# Mutating an antibody Fv against a double-stranded RNA-binding domain

The starting design is an antibody Fv that has no settled position on its target, the double-stranded RNA-binding (DRBM) domain of human double-stranded RNA-specific adenosine deaminase. Every structure and binding outcome here is computed, and none is measured.

Target sequence: NPISGLLEYAQFASQTCEFNMIEQSGPPHEPRFKFQVVINGREFPPAEAGSKKVAKQDAAMKAMTILLE

Starting design: VH: QVQLQQSGPRLVRPSQTLSLTCAISGDSISKKRYAWSWIRQSPSRGLEWLGRTLYFGGWYNDYAVSVKSRITVNPDTSRNQFTLQLNSVTPEDTALYYCARSEFSMDSSSYHIFAYWGQGTLVTVSS VL: QSALTQPASVSGSPGQSITISCTGTSSDVGNLDYVNWYQQHPDKAPKVLLYEVSKRPSGVSSRFSGSKSGNTASLTISGLQAEDQADYHCSSRDSNNLFVFGGGTKLTVL

Here is the predicted structure of the unmutated complex.
Amino acid sequence: NPISGLLEYAQFASQTCEFNMIEQSGPPHEPRFKFQVVINGREFPPAEAGSKKVAKQDAAMKAMTILLE
Amino acid sequence: QVQLQQSGPRLVRPSQTLSLTCAISGDSISKKRYAWSWIRQSPSRGLEWLGRTLYFGGWYNDYAVSVKSRITVNPDTSRNQFTLQLNSVTPEDTALYYCARSEFSMDSSSYHIFAYWGQGTLVTVSS
Amino acid sequence: QSALTQPASVSGSPGQSITISCTGTSSDVGNLDYVNWYQQHPDKAPKVLLYEVSKRPSGVSSRFSGSKSGNTASLTISGLQAEDQADYHCSSRDSNNLFVFGGGTKLTVL
Repeated sequence: NPISGLLEYAQFASQTCEFNMIEQSGPPHEPRFKFQVVINGREFPPAEAGSKKVAKQDAAMKAMTILLE
Repeated sequence: QVQLQQSGPRLVRPSQTLSLTCAISGDSISKKRYAWSWIRQSPSRGLEWLGRTLYFGGWYNDYAVSVKSRITVNPDTSRNQFTLQLNSVTPEDTALYYCARSEFSMDSSSYHIFAYWGQGTLVTVSS
Repeated sequence: QSALTQPASVSGSPGQSITISCTGTSSDVGNLDYVNWYQQHPDKAPKVLLYEVSKRPSGVSSRFSGSKSGNTASLTISGLQAEDQADYHCSSRDSNNLFVFGGGTKLTVL
């Protein structure tokens, strides 16, 4: 679970971690959600998906990839 | 194989600063998922975690409330080591001081596991 | 006082089982899902014995087991041996997700 994994890693490092919805678009039956991870004020690349959960998961994976490189 | 080698004085006078160094071999101090701690031990208080430094896109420190006003833990990436400075010491700071590494594990939520310890340095604070 | 309470000492005879407790205050230590146990022989650094309540690192004897109930974690040593004579420390996360140790327990093998 990439969301919980990122939250646990940020907690290990005593850093605040937020998932911010920065855009919601598309028609009601085909919505798009764009989420961005922000850790202690540092912005990570956003992700967009058709559900909030998937957008959060993808944003979490992008942040984890950068942090673990 | 990771090893932690401690150095520093064994006698410090009251009101002075206690300074210890922990040199790391077999791994980099800036490697992700690791935190580098100082822990001390005395007969009256047992083990006490004092503070840590860690790299998380930059260097961050956390300190135990009991010593927060007097402690600094500094990384030194060029020498692959980290230091403890404890100011204004009193005889109550007499203890066996250890450095230790903990890590965040994706397989476990017990990311405060101290698996690697230095050899220990007994510091006496006395006139 | 530590937020984790351990008995100061316990004793047992070779071959017996003993249990060492580690009890947390609910406000400072949580539910003890993340209790670790360390064994420390004289003049040596602590060594990880158990983590995450009951998990054993490679190389640790199955005679060592862990459990929890409520806000008390327990270390059980079965088939007590002379080399088990040591200090035992529990640790957990505190309310700030940092680190706390119990006061330690001296185990004497009679």

Binder residues are labelled heavy or light, and numbering runs sequentially along each chain instead of following an antibody convention. Each variant is made from, and compared with, the best design so far, called the current lead.

## Heavy Y111->L

Heavy Y111, in CDR-H3, has no assignable partner while the Fv's placement is uncertain. Replacing its phenol ring with a branched aliphatic group leaves predicted binding about the same. The variant is not reliably docked either, and the starting design remains the current lead.

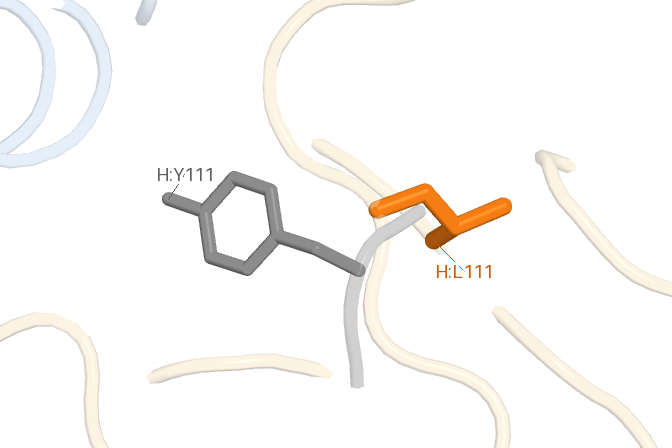
Heavy Y111->L, with the old binder laid onto the new pose, the old side chain gray and the new one orange; target residues, blue in close-ups, are too distant to appear. These views use one predicted model apiece and draw its polar contacts as dashes; a bond that most other predictions lack is treated as absent in the text.

## Heavy F104->V

Also in CDR-H3, heavy F104 has no dependable contacts in the starting model. Shortening it to valine reduces predicted binding, so phenylalanine stays. Lost aromatic surface may be the cost, but the complex is too uncertain to show that.

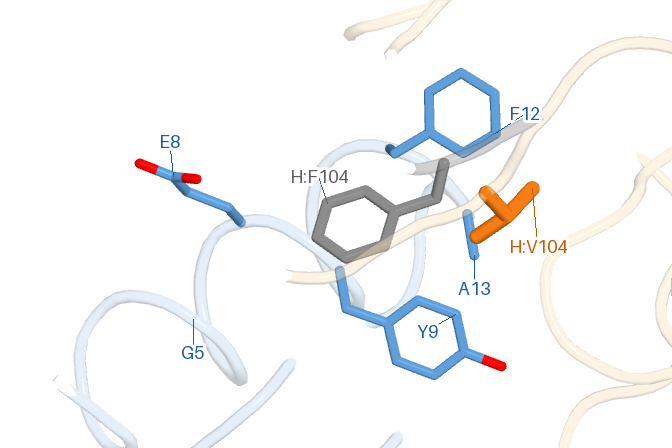
Heavy F104->V with target G5, E8, Y9, F12 and A13.

## Heavy S102->F

This mutation puts a bulky ring in place of heavy S102, a small polar CDR-H3 residue whose partners are unknown. Predicted binding is reduced, and the mutation is dropped. Crowding near the base of the loop is conceivable, though there is no trustworthy pose to check it against.

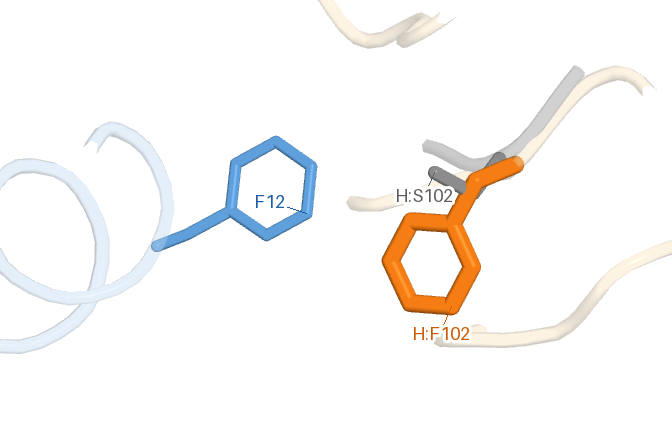
Heavy S102->F beside target F12.

## Heavy R52->F

Heavy R52, in CDR-H2, likewise has no established contacts. Trading its positive charge for an aromatic ring leaves predicted binding essentially unchanged. The docking is still unresolved, and the current lead keeps its arginine.

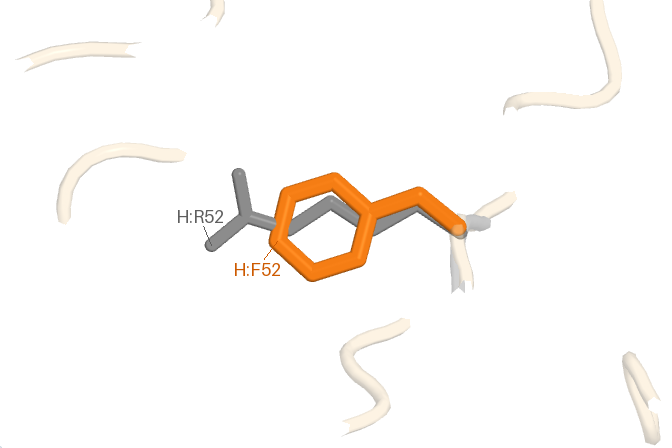
Heavy R52->F, with the old binder laid onto the new pose and no target residue near enough to draw.

## Heavy Y34->W

In CDR-H1, heavy Y34, with no defined partner, becomes the larger tryptophan. Predicted binding is reduced, so tyrosine is retained. Neither design offers reliable contacts to explain the difference.

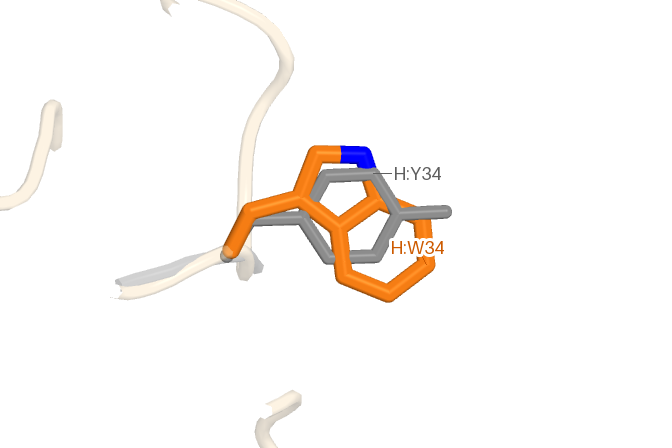
Heavy Y34->W, with the old binder superposed on the new pose and no target residue within drawing range.

## Heavy R33->V

Next door in CDR-H1, heavy R33 cannot be placed against the target either. With a short, branched valine there, predicted binding holds roughly level. The Fv still lacks a clear orientation, and the mutation is not kept.

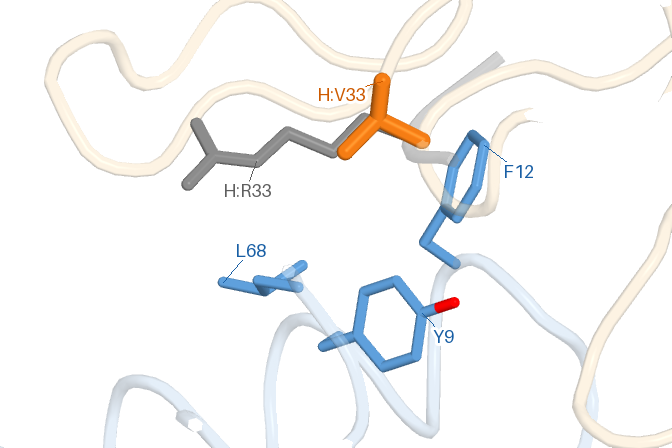
Heavy R33->V with target Y9, F12 and L68.

## Heavy G57->D

Heavy G57, in CDR-H2, has no side chain and no identifiable contact. Introducing aspartate improves predicted binding greatly, and this variant becomes the current lead.

The Fv now adopts a definite pose, in which heavy D57 lies against the target loop residue R42 and forms a salt bridge with it. A carboxylate complements arginine in both charge and hydrogen-bonding geometry, so this pair plausibly fixes the orientation of the whole Fv. Replacing a flexible glycine may also steady CDR-H2.

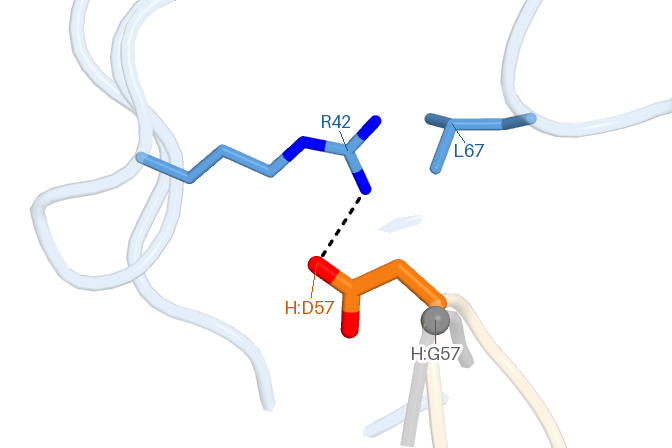
Heavy G57->D with target R42 and L67.

## Light R93->Y

Light R93, in CDR-L3, hydrogen-bonds to Q11 on a target helix. Changing it to tyrosine sharply reduces predicted binding, and the defined pose disappears. Tyrosine can also donate a hydrogen bond, but its rigid, neutral ring probably cannot reproduce the reach or charge of arginine, which stays.

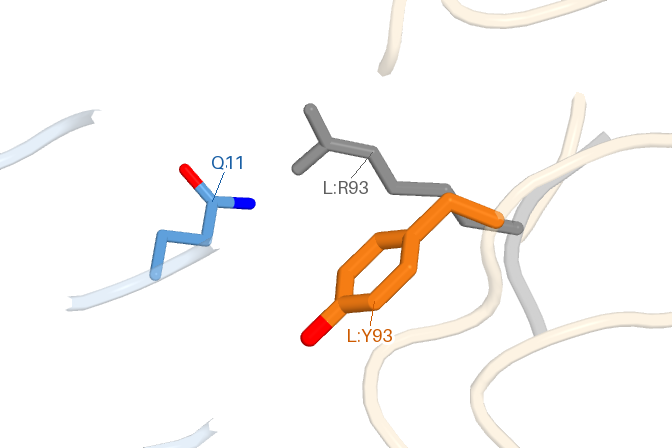
Light R93->Y beside target Q11.

## Heavy F56->Y

Heavy F56, in CDR-H2, nestles among target Y9, A10, A13, Q15, I39 and L67. Tyrosine adds a hydroxyl to the tip of its ring. Predicted binding is greatly reduced, and the variant, which no longer docks convincingly, is discarded. The likely reason is that this largely nonpolar pocket lacks the room or a suitable partner for a buried hydroxyl.

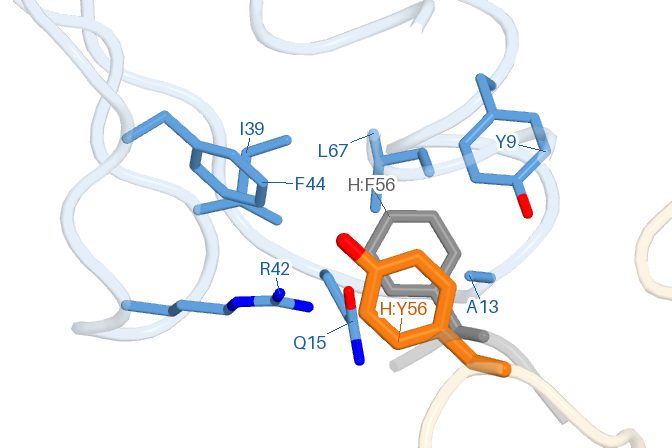
Heavy F56->Y among target Y9, A13, Q15, I39, R42, F44 and L67.

## Heavy R33->L

In the current lead, heavy R33 of CDR-H1 rests against target Y9 and L68. Leucine in its place improves predicted binding, and the mutation is carried forward alongside heavy D57.

Heavy L33 touches the same residues, which suggests a better chemical match: it covers an aromatic and aliphatic patch without bringing a charge along. Valine also removed the charge, to little effect, but it is shorter and was tried before the Fv had a defined pose. Either difference could matter.

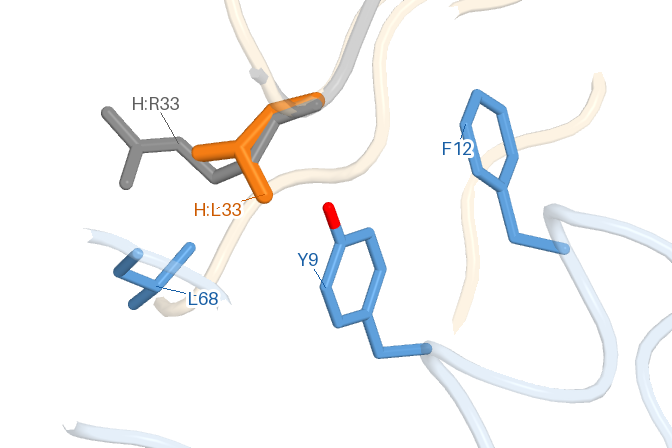
Heavy R33->L with target Y9, F12 and L68.

## Heavy A35->M

The methyl group of heavy A35, in CDR-H1, meets the ring of target F12. Extending it to methionine causes a large reduction in predicted binding, and the Fv can no longer be placed reliably. Alanine, which is kept, probably leaves just the space that the target's ring needs.

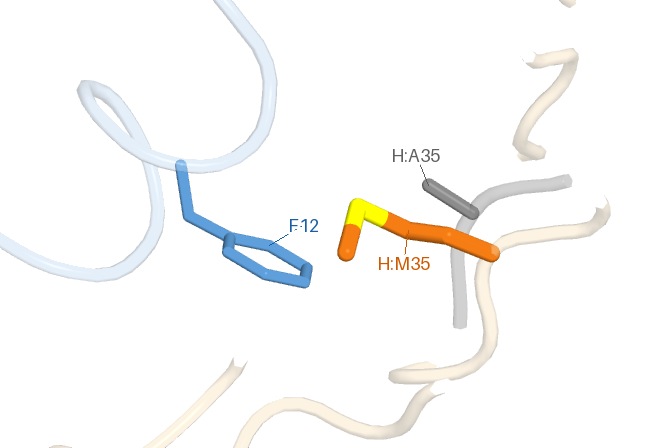
Heavy A35->M beside target F12.

## Heavy F104->W

Heavy F104 of CDR-H3 now lies along a target helix, touching E8, Y9 and F12. With tryptophan, predicted binding is slightly reduced, so the current lead stands.

The indole keeps those partners and also reaches target G5. Elsewhere, heavy Y111 gains packing and a hydrogen bond with target E8, and light R93 gains a hydrogen bond to the backbone of target Q11, while heavy K32 loses its bond to the backbone of target E69. The larger ring may shift the Fv a little, but the contacts do not clearly explain the small net loss.

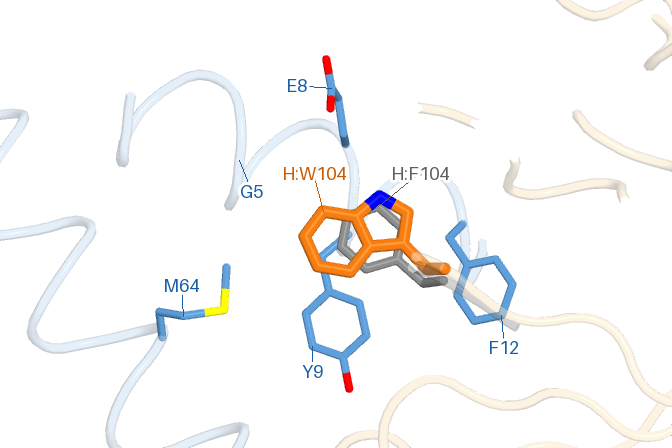
Heavy F104->W with target G5, E8, Y9, F12 and M64.

## Heavy F56->T

In the current lead, heavy F56 contacts target Y9, A13, Q15, I39 and L67. Substituting the small, polar threonine reduces predicted binding severely and leaves the docking undetermined. Threonine presumably cannot span the pocket that the ring fills, and the mutation is set aside.

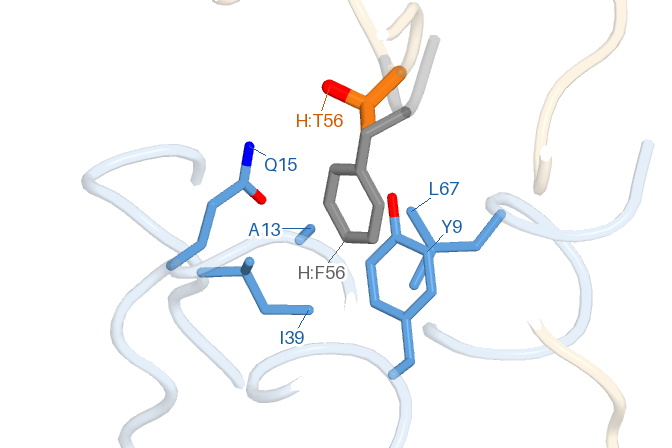
Heavy F56->T among target Y9, A13, Q15, I39 and L67.

## Heavy F56->M

Methionine offers a flexible, nonpolar side chain to the same target pocket around heavy F56. Predicted binding is again much reduced, with no dependable pose, and phenylalanine stays. Hydrophobicity alone seems insufficient here; the flat, rigid shape of the ring probably matters too.

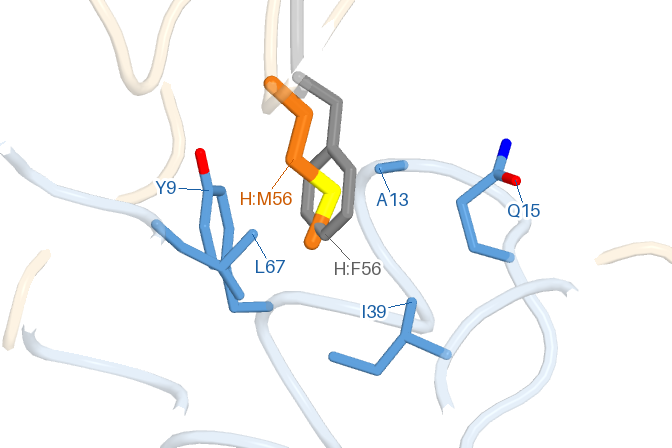
Heavy F56->M with target Y9, A13, Q15, I39 and L67.

## Heavy S108->N

Heavy S108, in CDR-H3, makes no persistent contact with the target. Asparagine brings a slight improvement in predicted binding, and the variant becomes the current lead. Heavy N108 has no regular partner on the target either, so the contacts do not account for the gain. An effect on the loop's own conformation is possible.

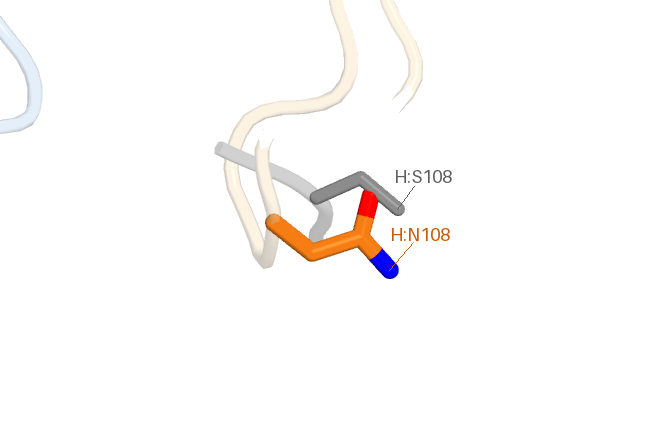
Heavy S108->N, with no target residue close enough to show.

## Heavy L54->Q

Heavy L54, in CDR-H2, sits against target A13. Glutamine replaces its hydrocarbon tip with an amide. Predicted binding is reduced by a wide margin, the placement becomes uncertain, and leucine is retained. An alanine methyl group offers no hydrogen bonds, so the amide would likely give up water without compensation.

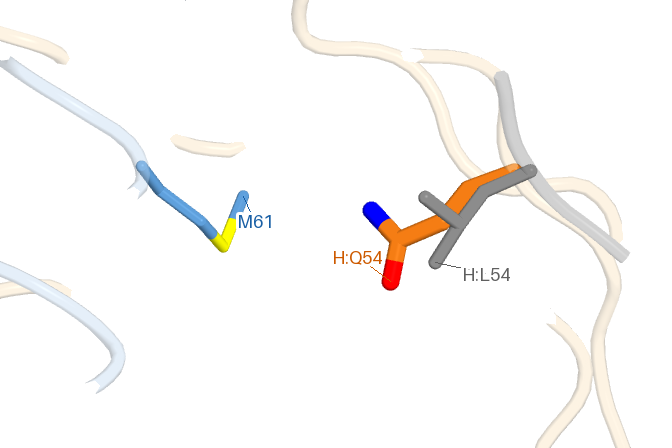
Heavy L54->Q near target M61, with the old binder laid onto the new pose.

## Heavy F56->L

This variant puts a branched leucine where the ring of heavy F56 meets target Y9, A13, Q15, I39 and L67. The result is a steep reduction in predicted binding, and the mutation is not kept. The Fv docks differently, with heavy L56 against target M61 and M64. As with methionine, an aliphatic side chain appears unable to hold the arrangement that phenylalanine supports.

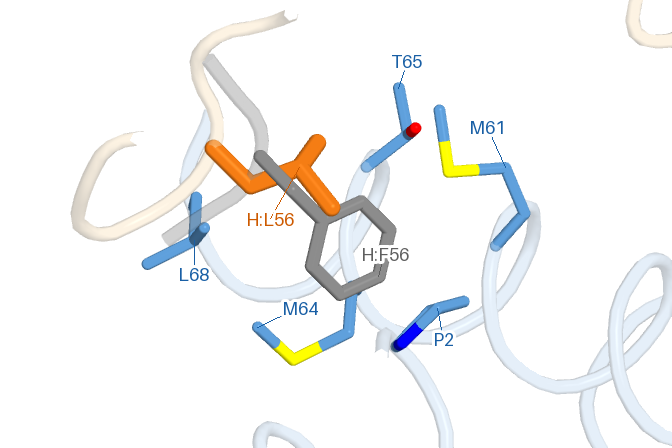
Heavy F56->L with target P2, M61, M64, T65 and L68, the old binder laid onto the new pose.

## Heavy R33->L, G57->D and S108->N together

The best design of the run carries these three heavy-chain mutations and the original light chain. Its predicted binding is greatly improved over the start, although the modelled interface is only moderately confident.

Final design: VH: QVQLQQSGPRLVRPSQTLSLTCAISGDSISKKLYAWSWIRQSPSRGLEWLGRTLYFDGWYNDYAVSVKSRITVNPDTSRNQFTLQLNSVTPEDTALYYCARSEFSMDNSSYHIFAYWGQGTLVTVSS VL: QSALTQPASVSGSPGQSITISCTGTSSDVGNLDYVNWYQQHPDKAPKVLLYEVSKRPSGVSSRFSGSKSGNTASLTISGLQAEDQADYHCSSRDSNNLFVFGGGTKLTVL

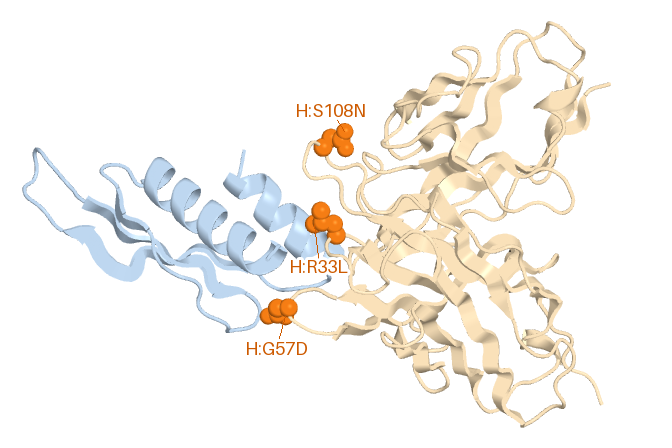
The whole final complex, with the target pale blue, the binder pale orange and the side chains that differ from the start as orange spheres.

## What this target wants from a binder

The predictions favor a binder that covers the nonpolar helical surface formed by target Y9, F12, A13, M64, L67 and L68, and that places an acidic side chain beside target R42. Heavy D57 supplies that charge, and its introduction is the step that gives the model a defined pose.

In the pocket lined by target Y9, A13, Q15, I39 and L67, the preference is for phenylalanine at heavy 56. Tyrosine, threonine, methionine and leucine all reduce predicted binding greatly. Around it, the models favor leucine at heavy 33 against target Y9 and L68, leucine at heavy 54 against target A13, and a small alanine at heavy 35 against target F12. Phenylalanine at heavy 104, lying across target E8, Y9 and F12, is preferred to valine and narrowly to tryptophan.

Further packing comes from heavy Y60 on target Q15, heavy M106 on target M64, and heavy Y111 on target E8 and F12. Hydrogen bonds link heavy K32 to the backbone of target L67 and E69, heavy R52 to target S14 and the F12 backbone, and light N97 to the backbone of target Q11. Heavy R52 and Y111 were varied only before a pose emerged, so their neutral results do not show that they are dispensable. The predictions also favor arginine over tyrosine at light 93 and, slightly, asparagine over serine at heavy 108, although neither position makes a steady contact in the final model.

The changes to avoid, on these predictions, are polar groups at heavy 54 and 56, extra bulk at heavy 35 and probably at heavy 34 and 102, and loss of the rings at heavy 56 and 104. Matching the target's shape and charge appears to count for more than simply touching more of its surface.